The target was an RCK C-terminal domain-containing protein, possibly a single domain of it.

Target sequence: MSNKNVKTSLEELKDTSALMLDLAYSSIFFNNKEIAEEVILLYKKIENLEEDLYMHLFSASRGIYNSKLISLIDIVESTKSIANAARNLANLVIEGRELHPVIKEAIKESDELISRVIISENSQAINKTLRELGENLVVNMIAIRRKKEKEYKWIFDPKIDTKISAGDTIIIVGHENACNAFKKLLQQIDDQ

Its site was mostly helical, with a largely nonpolar surface that included Leu21, Tyr25, Ile82, Ala85, Leu89, Val102, Ile103, Ala106 and Ile107. Polar groups came from Ser78, Ser81, His100 and an acidic stretch running from Glu109 to Glu112.

Starting binder sequence: MKLSKKSLDKIREAAEERDEERGDDGEYSARSQFDRKLEKAEKRGERDAAVFVFAAVAFALGN

In silico complex, binder last:
């Protein structure tokens, strides 16, 4: 059992649920079961975090009602509701259900763009870290698909020190201008 | 990620069409579930109120 403190657990819960939602939308948008299956795996993490968090919250409050405890419980409940929604969306993709056209239309008309970028052999981005590439851009790089030994493997929620390789596919989420700038950066070619 | 008001209206219309096709009304209709989820999320001031609505209606429209 994890002995994480309340602050750390709450941050991880919020970050994980936000990631789950981005992955769920992406799984629908690209009709990709592998992305959807990751959402299901992350839901198990949410359940563990929620359980640990409630136990720590009650311990820290010594069972005494107060407005700060209520506010924290509201955050946990809201975060869990988001994770539930993401799981439900991912299950539609996994089950192969035909979705009403309005679903993809709604995603396209949202305030964020979901994009897929393939790193060319000549890209200047090769061997740069996600930190270096995203330094001045507000873009969420939620997944990398990389070919290893004749098969593709996913790196979900890649660490910021992860380096880009030729042939990588990167899934990004963010405002249209930031996503377009990031795509342009990734596709720049080193010309001597 | 936030769904636009236009998108929410289109989803609401799709839920109504599904309800009419199935003869659903009352508290378990797709439209009623949509409205309840949206109202609940907006009361809480959640940044992704449309998410709960989208998930609820997608479930109803996918069945």
């Amino acid at each position: 059992m994890s002995n994480k403190n309340v602050k750390t657990s709450l941050e991880e819960l919020k970050d994980t649920s936000a990631l789950m939602l981005d992955l769920a939308y992406s799984s629908i948008f690209f009709n990709n079961k592998e992305i959807a299956e990751e959402v299901i795996l992350l839901y198990k993490k949410i359940e563990n975090l929620e359980e640990d968090l409630y136990m720590h919250l009650f311990s820290a409050s010594r069972g005494i009602y107060n407005s700060k405890l209520i506010s924290l419980i509201d955050i946990v409940e809201s975060t869990k509701s988001i994770a539930n929604a993401a799981r439900n969306l991912a299950n539609l993709v996994i089950e192969g259900r035909e979705l009403h056209p309005v679903i993809k239309e709604a995603i396209k008309e949202s305030d964020e763009l979901i994009s897929r970028v393939i790193i060319s052999e000549n890209s200047q981005a090769i061997n740069k870290t996600l930190r270096e590439l995203g330094e001045n851009l507000v873009v969420n790089m939620i997944a990398i698909r990389r070919k290893k030994e004749k098969e593709y493997k996913w790196i979900f929620d890649p660490k910021i020190d992860t380096k880009i390789s030729a042939g990588d596919t990167i899934i990004i989420v963010g405002h249209e201008n930031a996503c377009n700038a990031f795509k342009k950066l990734l596709q720049q070619i080193d010309d001597q | 990620m936030k769904l636009s008001k236009k998108s929410l209206d289109k989803i609401r219309e799709a839920a109504e069409e599904r309800d009419e096709e199935r003869g659903d009304d009352g508290e378990y209709s797709a439209r009623s579930q949509f409205d309840r989820k949206l109202e609940k999320a907006e009361k809480r001031g959640e940044r992704d109120a449309a998410v709960f609505v989208f998930a609820a209606v997608a479930f109803a429209l996918g069945n």

This 63-residue minibinder met the site through an N-terminal loop and three helices. Each mutant was made from the best design so far, called the parent, and compared with it. All structures and binding outcomes described here were computed, not measured.

## Mutant 1: Lys2

With arginine in place of Lys2, the binder's predicted hold on the target stayed about the same. Both residues hydrogen-bonded to target Asp111 through the backbone, and arginine also packed against it. The pose shifted, giving binder Phe52 new nonpolar contacts while Arg44, Phe54 and Ala55 lost interactions. These changes may have offset one another, and the parent was retained.

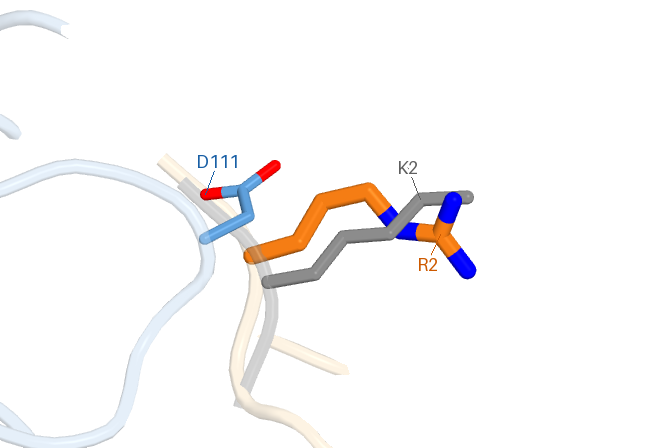
Arginine (orange) in place of Lys2 (gray), with target Asp111 (blue). These views use one predicted model apiece and draw its polar contacts as dashes; the description keeps to bonds found in a majority of the models.

## Mutant 2: Glu46

Predicted binding by the mutant with tyrosine in place of Glu46 resembled that of the parent. At this third-helix position, either residue hydrogen-bonded to target Ser78 and rested against it. A serine hydroxyl can pair with neutral or charged partners, so the negative charge appeared dispensable. The edit was not kept.

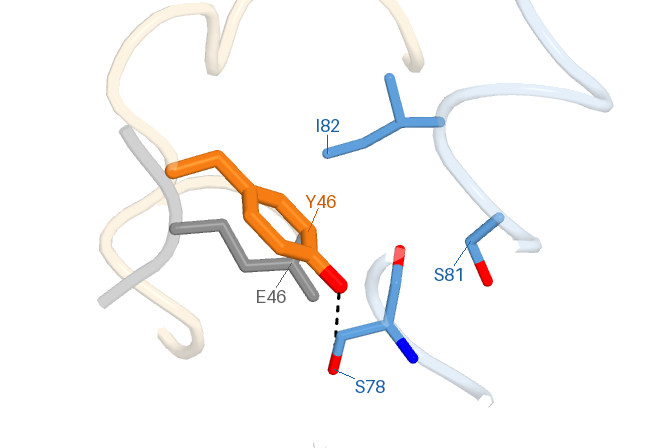
Tyrosine in place of Glu46, with target Ser78, Ser81 and Ile82.

## Mutant 3: Arg44 and Phe54

With isoleucine in place of Arg44 and leucine in place of Phe54, the binder showed a computed gain in affinity over the parent. In the second helix, position 44 gave up a salt bridge to target Glu77 and had no stable contact. In the third, Leu54 kept phenylalanine's contacts with target Tyr25, Leu89 and Ile103, but not Ala106 or Ile107. Binder Val51 gained target Ala85, while Met1 lost target Ile114 and Gly62 lost its hydrogen bond to target Arg97.

The smaller leucine may have let the helix settle better, but neither edit was tested alone, so neither could be credited. Both were carried forward.

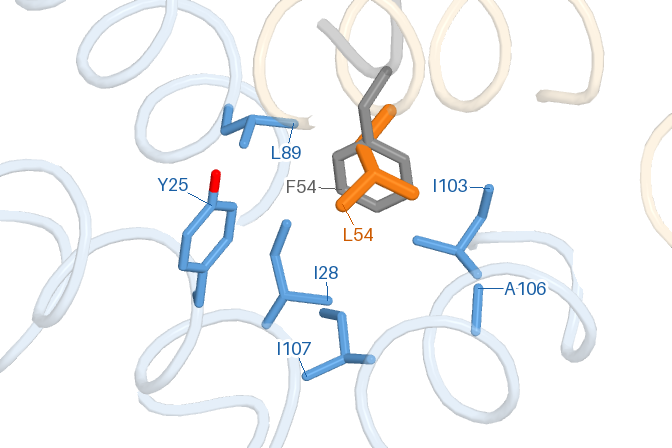
Leucine in place of Phe54, with target Tyr25, Leu89, Ile103, Ala106 and Ile107.

## Mutant 4: Glu46

Once glutamine stood in place of Glu46, the binder was predicted to grip about as tightly as the parent. Glutamate by now only grazed target Ser78 and Ile82, and glutamine made no lasting contact, although binder Met1 picked up target Ile107. Together with the tyrosine result, this suggested that position 46 contributed little. Glutamate stayed.

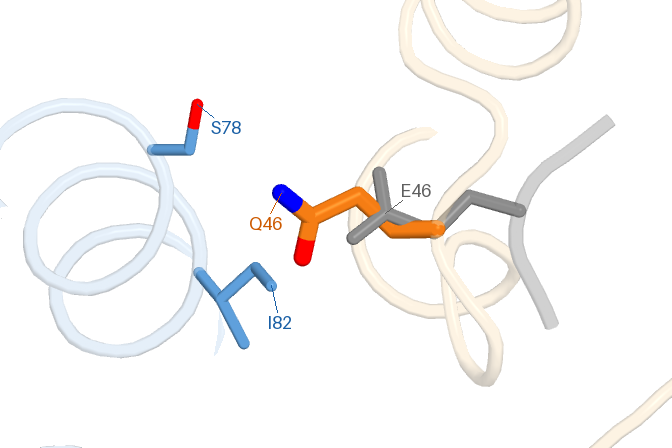
Glutamine in place of Glu46, with target Ser78 and Ile82.

## Mutant 5: Asp48

The next edit put tyrosine in place of Asp48, and the predicted outcome was an improvement. Both residues lay against target Leu21 and Ile82 from the third helix. An aromatic ring probably suited these hydrocarbon side chains better than a carboxylate, which is costly to withdraw from water. Binder Lys2 also gained packing with target Asp111, and Ala50 with target Tyr25. This mutant became the parent.

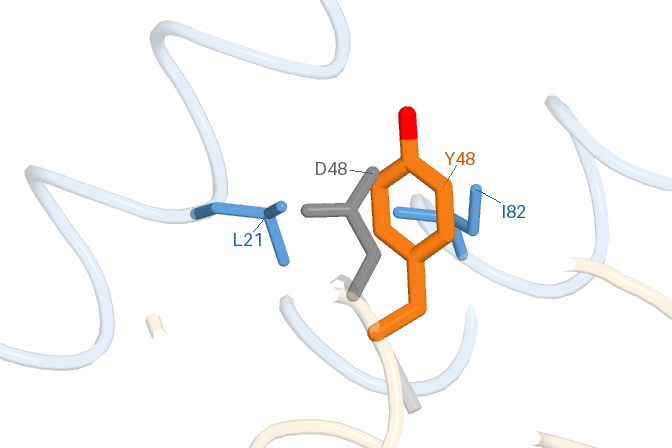
Tyrosine in place of Asp48, with target Leu21 and Ile82.

## Mutant 6: Leu3

Modelled affinity with isoleucine in place of Leu3 decreased sharply relative to the parent. This loop residue touched target Ala106 in both designs, so the contacts did not explain the loss. Isoleucine branches closer to the backbone and may have constrained the loop. Leucine was retained.

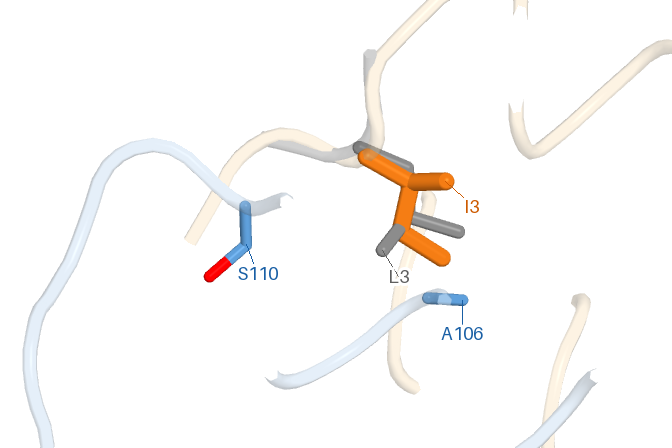
Isoleucine in place of Leu3, with target Ala106 and Ser110.

## Mutant 7: Ala14

With glutamine in place of Ala14, the binder's predicted hold loosened. Alanine, in the first helix, had just brushed target His100 and Val102, whereas glutamine packed against His100 and hydrogen-bonded to it. Binder Lys40 gained a hydrogen bond to target Ser81, and Leu54 lost touch with target Tyr25. The new bonds perhaps failed to repay the cost of ordering and desolvating flexible side chains. The edit was dropped.

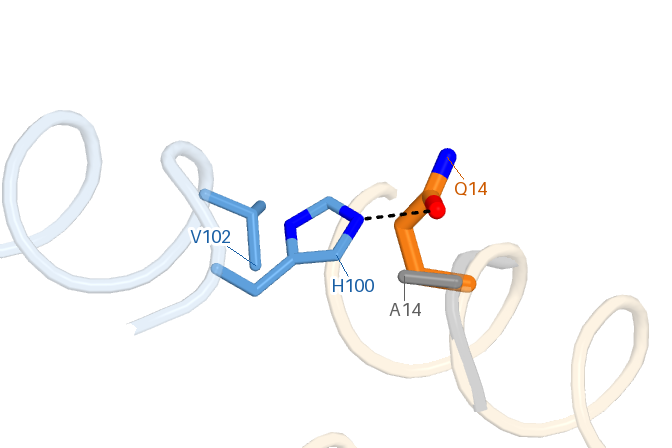
Glutamine in place of Ala14, with target His100 and Val102.

## Mutant 8: Tyr48

Computed binding with valine in place of Tyr48 trailed far behind that of the parent. Tyrosine had covered target Leu21 and Ile82, but the mutant could not be placed reliably, leaving its contacts unknown. Nonpolar character alone seemed insufficient: valine may have been too short, and it is a relatively poor helix former. Tyrosine stayed.

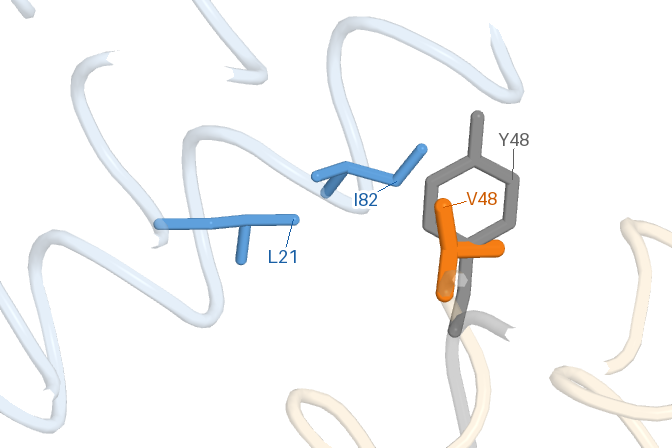
Valine in place of Tyr48, with target Leu21 and Ile82.

## Mutant 9: Lys2

After asparagine was put in place of Lys2, the binder showed a predicted gain in affinity. It preserved the backbone hydrogen bonds and packing with target Asp111 and added a side-chain hydrogen bond to the same residue. Since arginine had brought no benefit, a short, well-placed amide seemed more useful here than positive charge. Binder Leu54 lost its contact with target Tyr25, apparently a tolerable loss. Asn2 was carried forward.

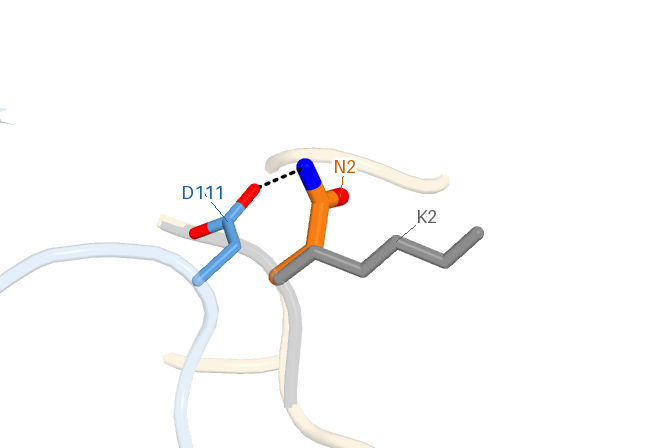
Asparagine in place of Lys2, with target Asp111.

## Mutant 10: Val51

Once arginine stood in place of Val51, the binder was expected to grip far more loosely than the parent. Valine, in the third helix, had nestled among target Leu21, Tyr25, Ala85 and Ala86. Arginine lost both alanines and formed salt bridges with target Asp22 and Glu112.

Binder Ser4 and Arg47 gained polar contacts too, but Met1 left target Tyr25 and Ser110, and Asn2 lost its backbone-to-backbone bond with target Asp111. The added charge pairs apparently could not compensate for poorer packing and a disturbed loop. The parent was kept.

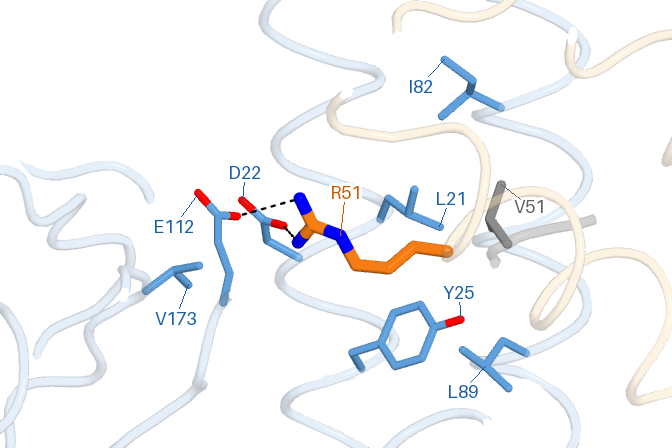
Arginine in place of Val51, with target residues including Leu21, Asp22, Tyr25 and Glu112.

## Mutant 11: Met1

This edit put tryptophan in place of Met1, and the predicted outcome was a steep decline. Methionine had lain against target Tyr25, Ser110 and Glu112, whereas the mutant yielded no trustworthy arrangement. A bulky, rigid indole may not have fitted where a flexible chain did. Methionine was retained.

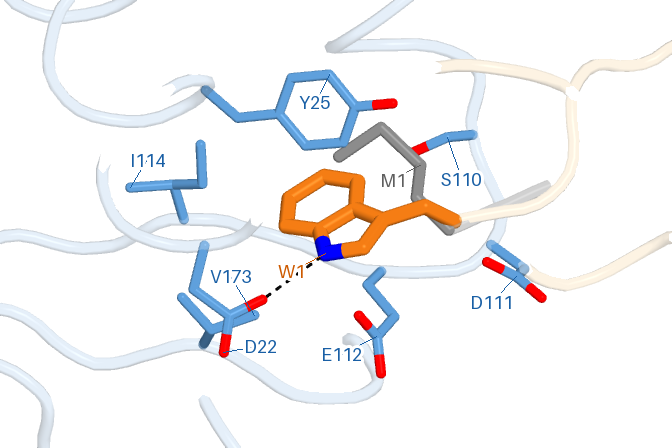
Tryptophan in place of Met1, with target residues including Tyr25, Ser110 and Glu112.

## Mutant 12: Leu54

Computed affinity with methionine in place of Leu54 fell far below the parent's. Leucine had packed among target Leu89, Ile103 and Ile107, but the mutant's position on the target was uncertain. Because the two side chains are nonpolar and similar in size, shape or flexibility may have made the difference. The edit was discarded.

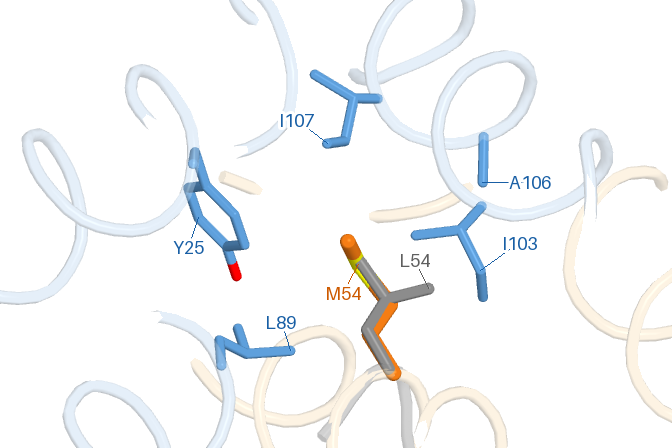
Methionine in place of Leu54, with target Tyr25, Leu89, Ile103, Ala106 and Ile107.

## Mutant 13: Lys40

With aspartate in place of Lys40, the binder's modelled hold loosened greatly. Lysine, in the second helix, had scarcely reached target Ser81, and aspartate formed a hydrogen bond to it, so the contacts offered no explanation. Reversing the charge may have been unfavorable near the target's acidic residues or within the binder itself. Lysine stayed.

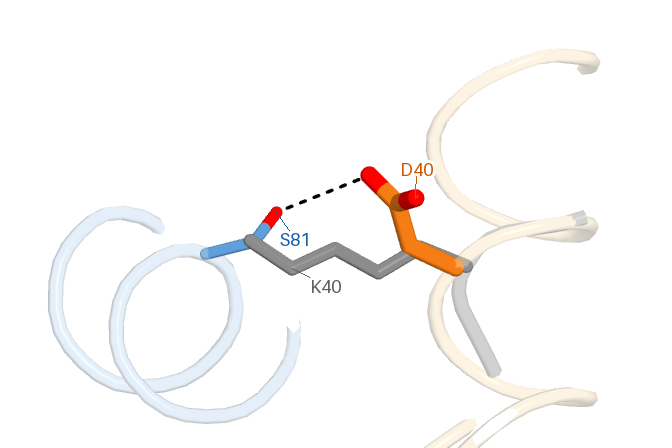
Aspartate in place of Lys40, with target Ser81 and the parent superimposed on the mutant's pose.

## Mutant 14: Tyr48

Valine in place of Tyr48 was tried again, now alongside Asn2, and predicted binding fell well short of the parent's by a large margin. Once more, no dependable pose emerged to compare with tyrosine's packing against target Leu21 and Ile82. The edited loop evidently did not make the ring dispensable, and Tyr48 remained.

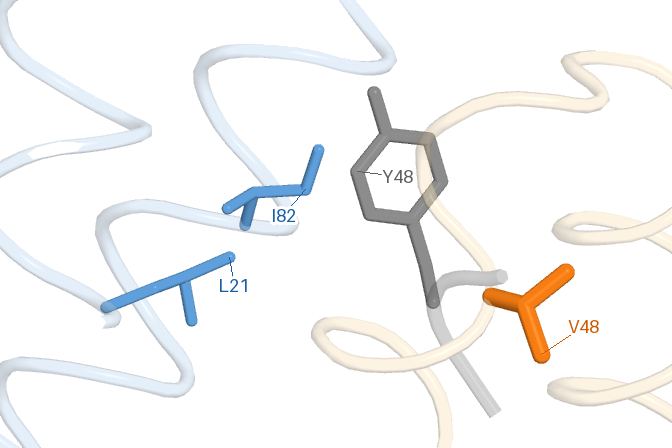
Valine in place of Tyr48, shown with target Leu21 and Ile82.

## Mutant 15: Ser4

After threonine was put in place of Ser4, the binder showed a large loss in computed affinity. Either loop residue only skimmed target Glu109, and binder Leu54 regained target Tyr25, neither of which accounted for the result. As at position 3, branching near the backbone may have strained the loop. Serine was kept.

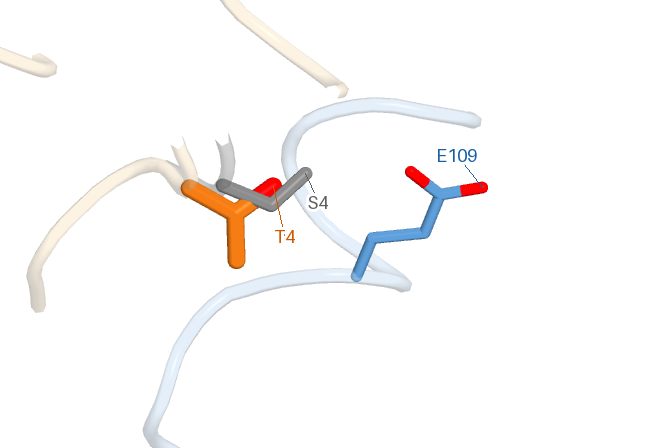
Threonine in place of Ser4, with target Glu109.

## Mutant 16: Ala58

Once serine stood in place of Ala58, the binder was predicted to grip much more loosely than the parent. The contact made by this third-helix residue moved from target Ile103 to Leu92. Neither side chain can hydrogen-bond to a hydroxyl, so serine probably brought an unsatisfied polar group into a nonpolar patch. The edit was dropped.

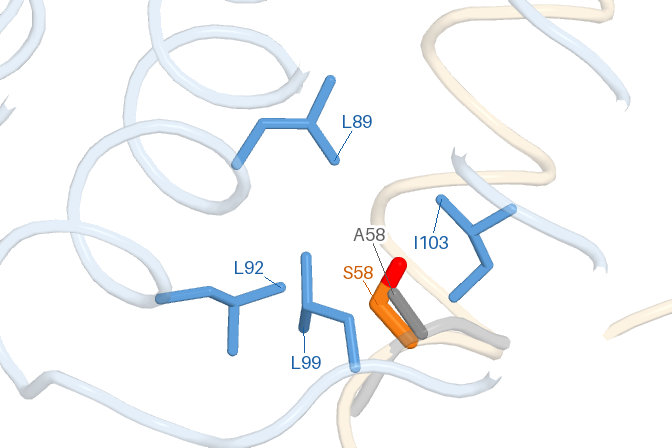
Serine in place of Ala58, with target Leu89, Leu92, Leu99 and Ile103.

## Mutant 17: Ile11

This edit put leucine in place of Ile11, and the modelled outcome was an improvement. Both isomers packed against target Val102 from the first helix, so the contacts did not reveal why. Leucine's greater helix propensity, or a subtly closer fit, may have helped. This mutant became the parent.

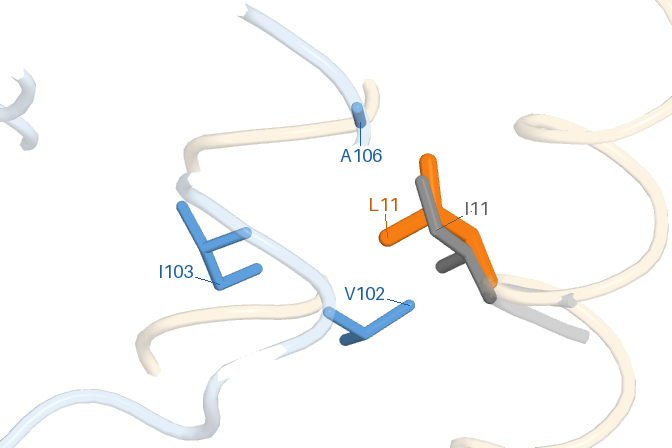
Leucine in place of Ile11, with target Val102, Ile103 and Ala106.

## Mutant 18: Ser7

Predicted affinity with glycine in place of Ser7 decreased steeply. Serine had rested against target Ala106, and the mutant had no well-defined placement. Glycine removes the side chain and frees the backbone, which may have cost both that contact and the stability of the first helix. The parent was retained.

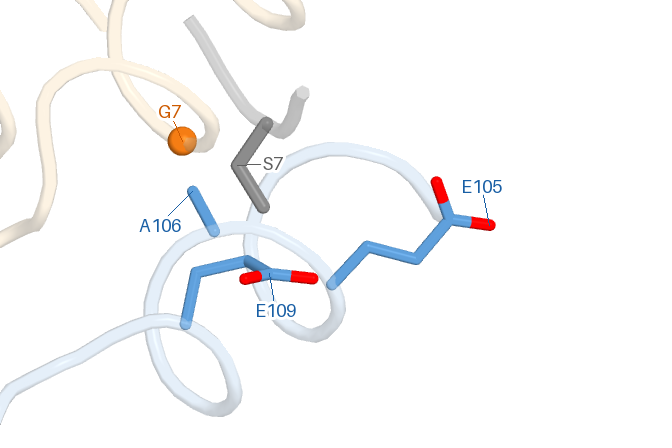
Glycine in place of Ser7, with target Glu105, Ala106 and Glu109.

## The resulting design

The best design overall was mutant 17, predicted to bind far better than the starting binder and modelled with a confident interface. It carried Asn2, Leu11, Ile44, Tyr48 and Leu54.

Final binder sequence: MNLSKKSLDKLREAAEERDEERGDDGEYSARSQFDRKLEKAEKIGERYAAVFVLAAVAFALGN

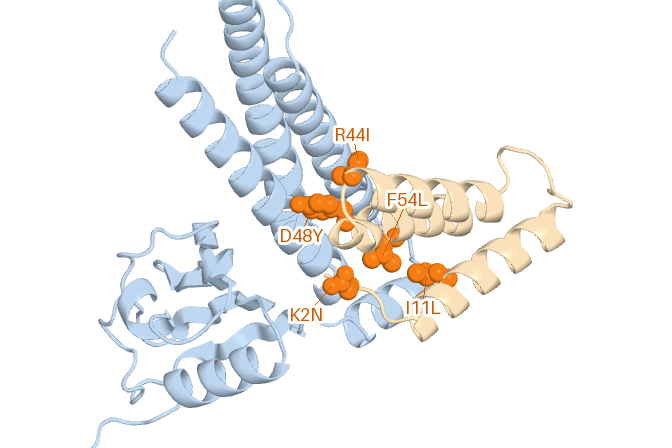
The final complex, with the target pale blue, the binder pale orange and side chains that differ from the start as orange spheres.

The predictions favored a binder whose third helix presented a closely fitted nonpolar face. That meant an aromatic ring at position 48 over target Leu21 and Ile82, a compact valine at 51 among target Leu21, Tyr25, Ala85 and Ala86, leucine rather than methionine at 54, and alanine at 58 against target Ile103. Binder Phe52, Ala55 and Leu61 completed this face but were never varied. In the final model, Ile44 also reached target Ser78 and Ile82, and Lys40 hydrogen-bonded to target Ser81.

Near the binder's N-terminus, the predictions favored a flexible Met1, asparagine at 2 bonded to target Asp111, Leu3 and Ser7 against target Ala106, and leucine at 11 against target Val102. They argued against branching near the backbone at binder positions 3, 4 and 48, much larger residues at 1 and 51, polar replacements for the alanines at 14 and 58, glycine at 7 and aspartate at 40. On this surface, preserving the nonpolar fit and the loop's backbone pairing appeared more valuable than simply adding hydrogen bonds or salt bridges.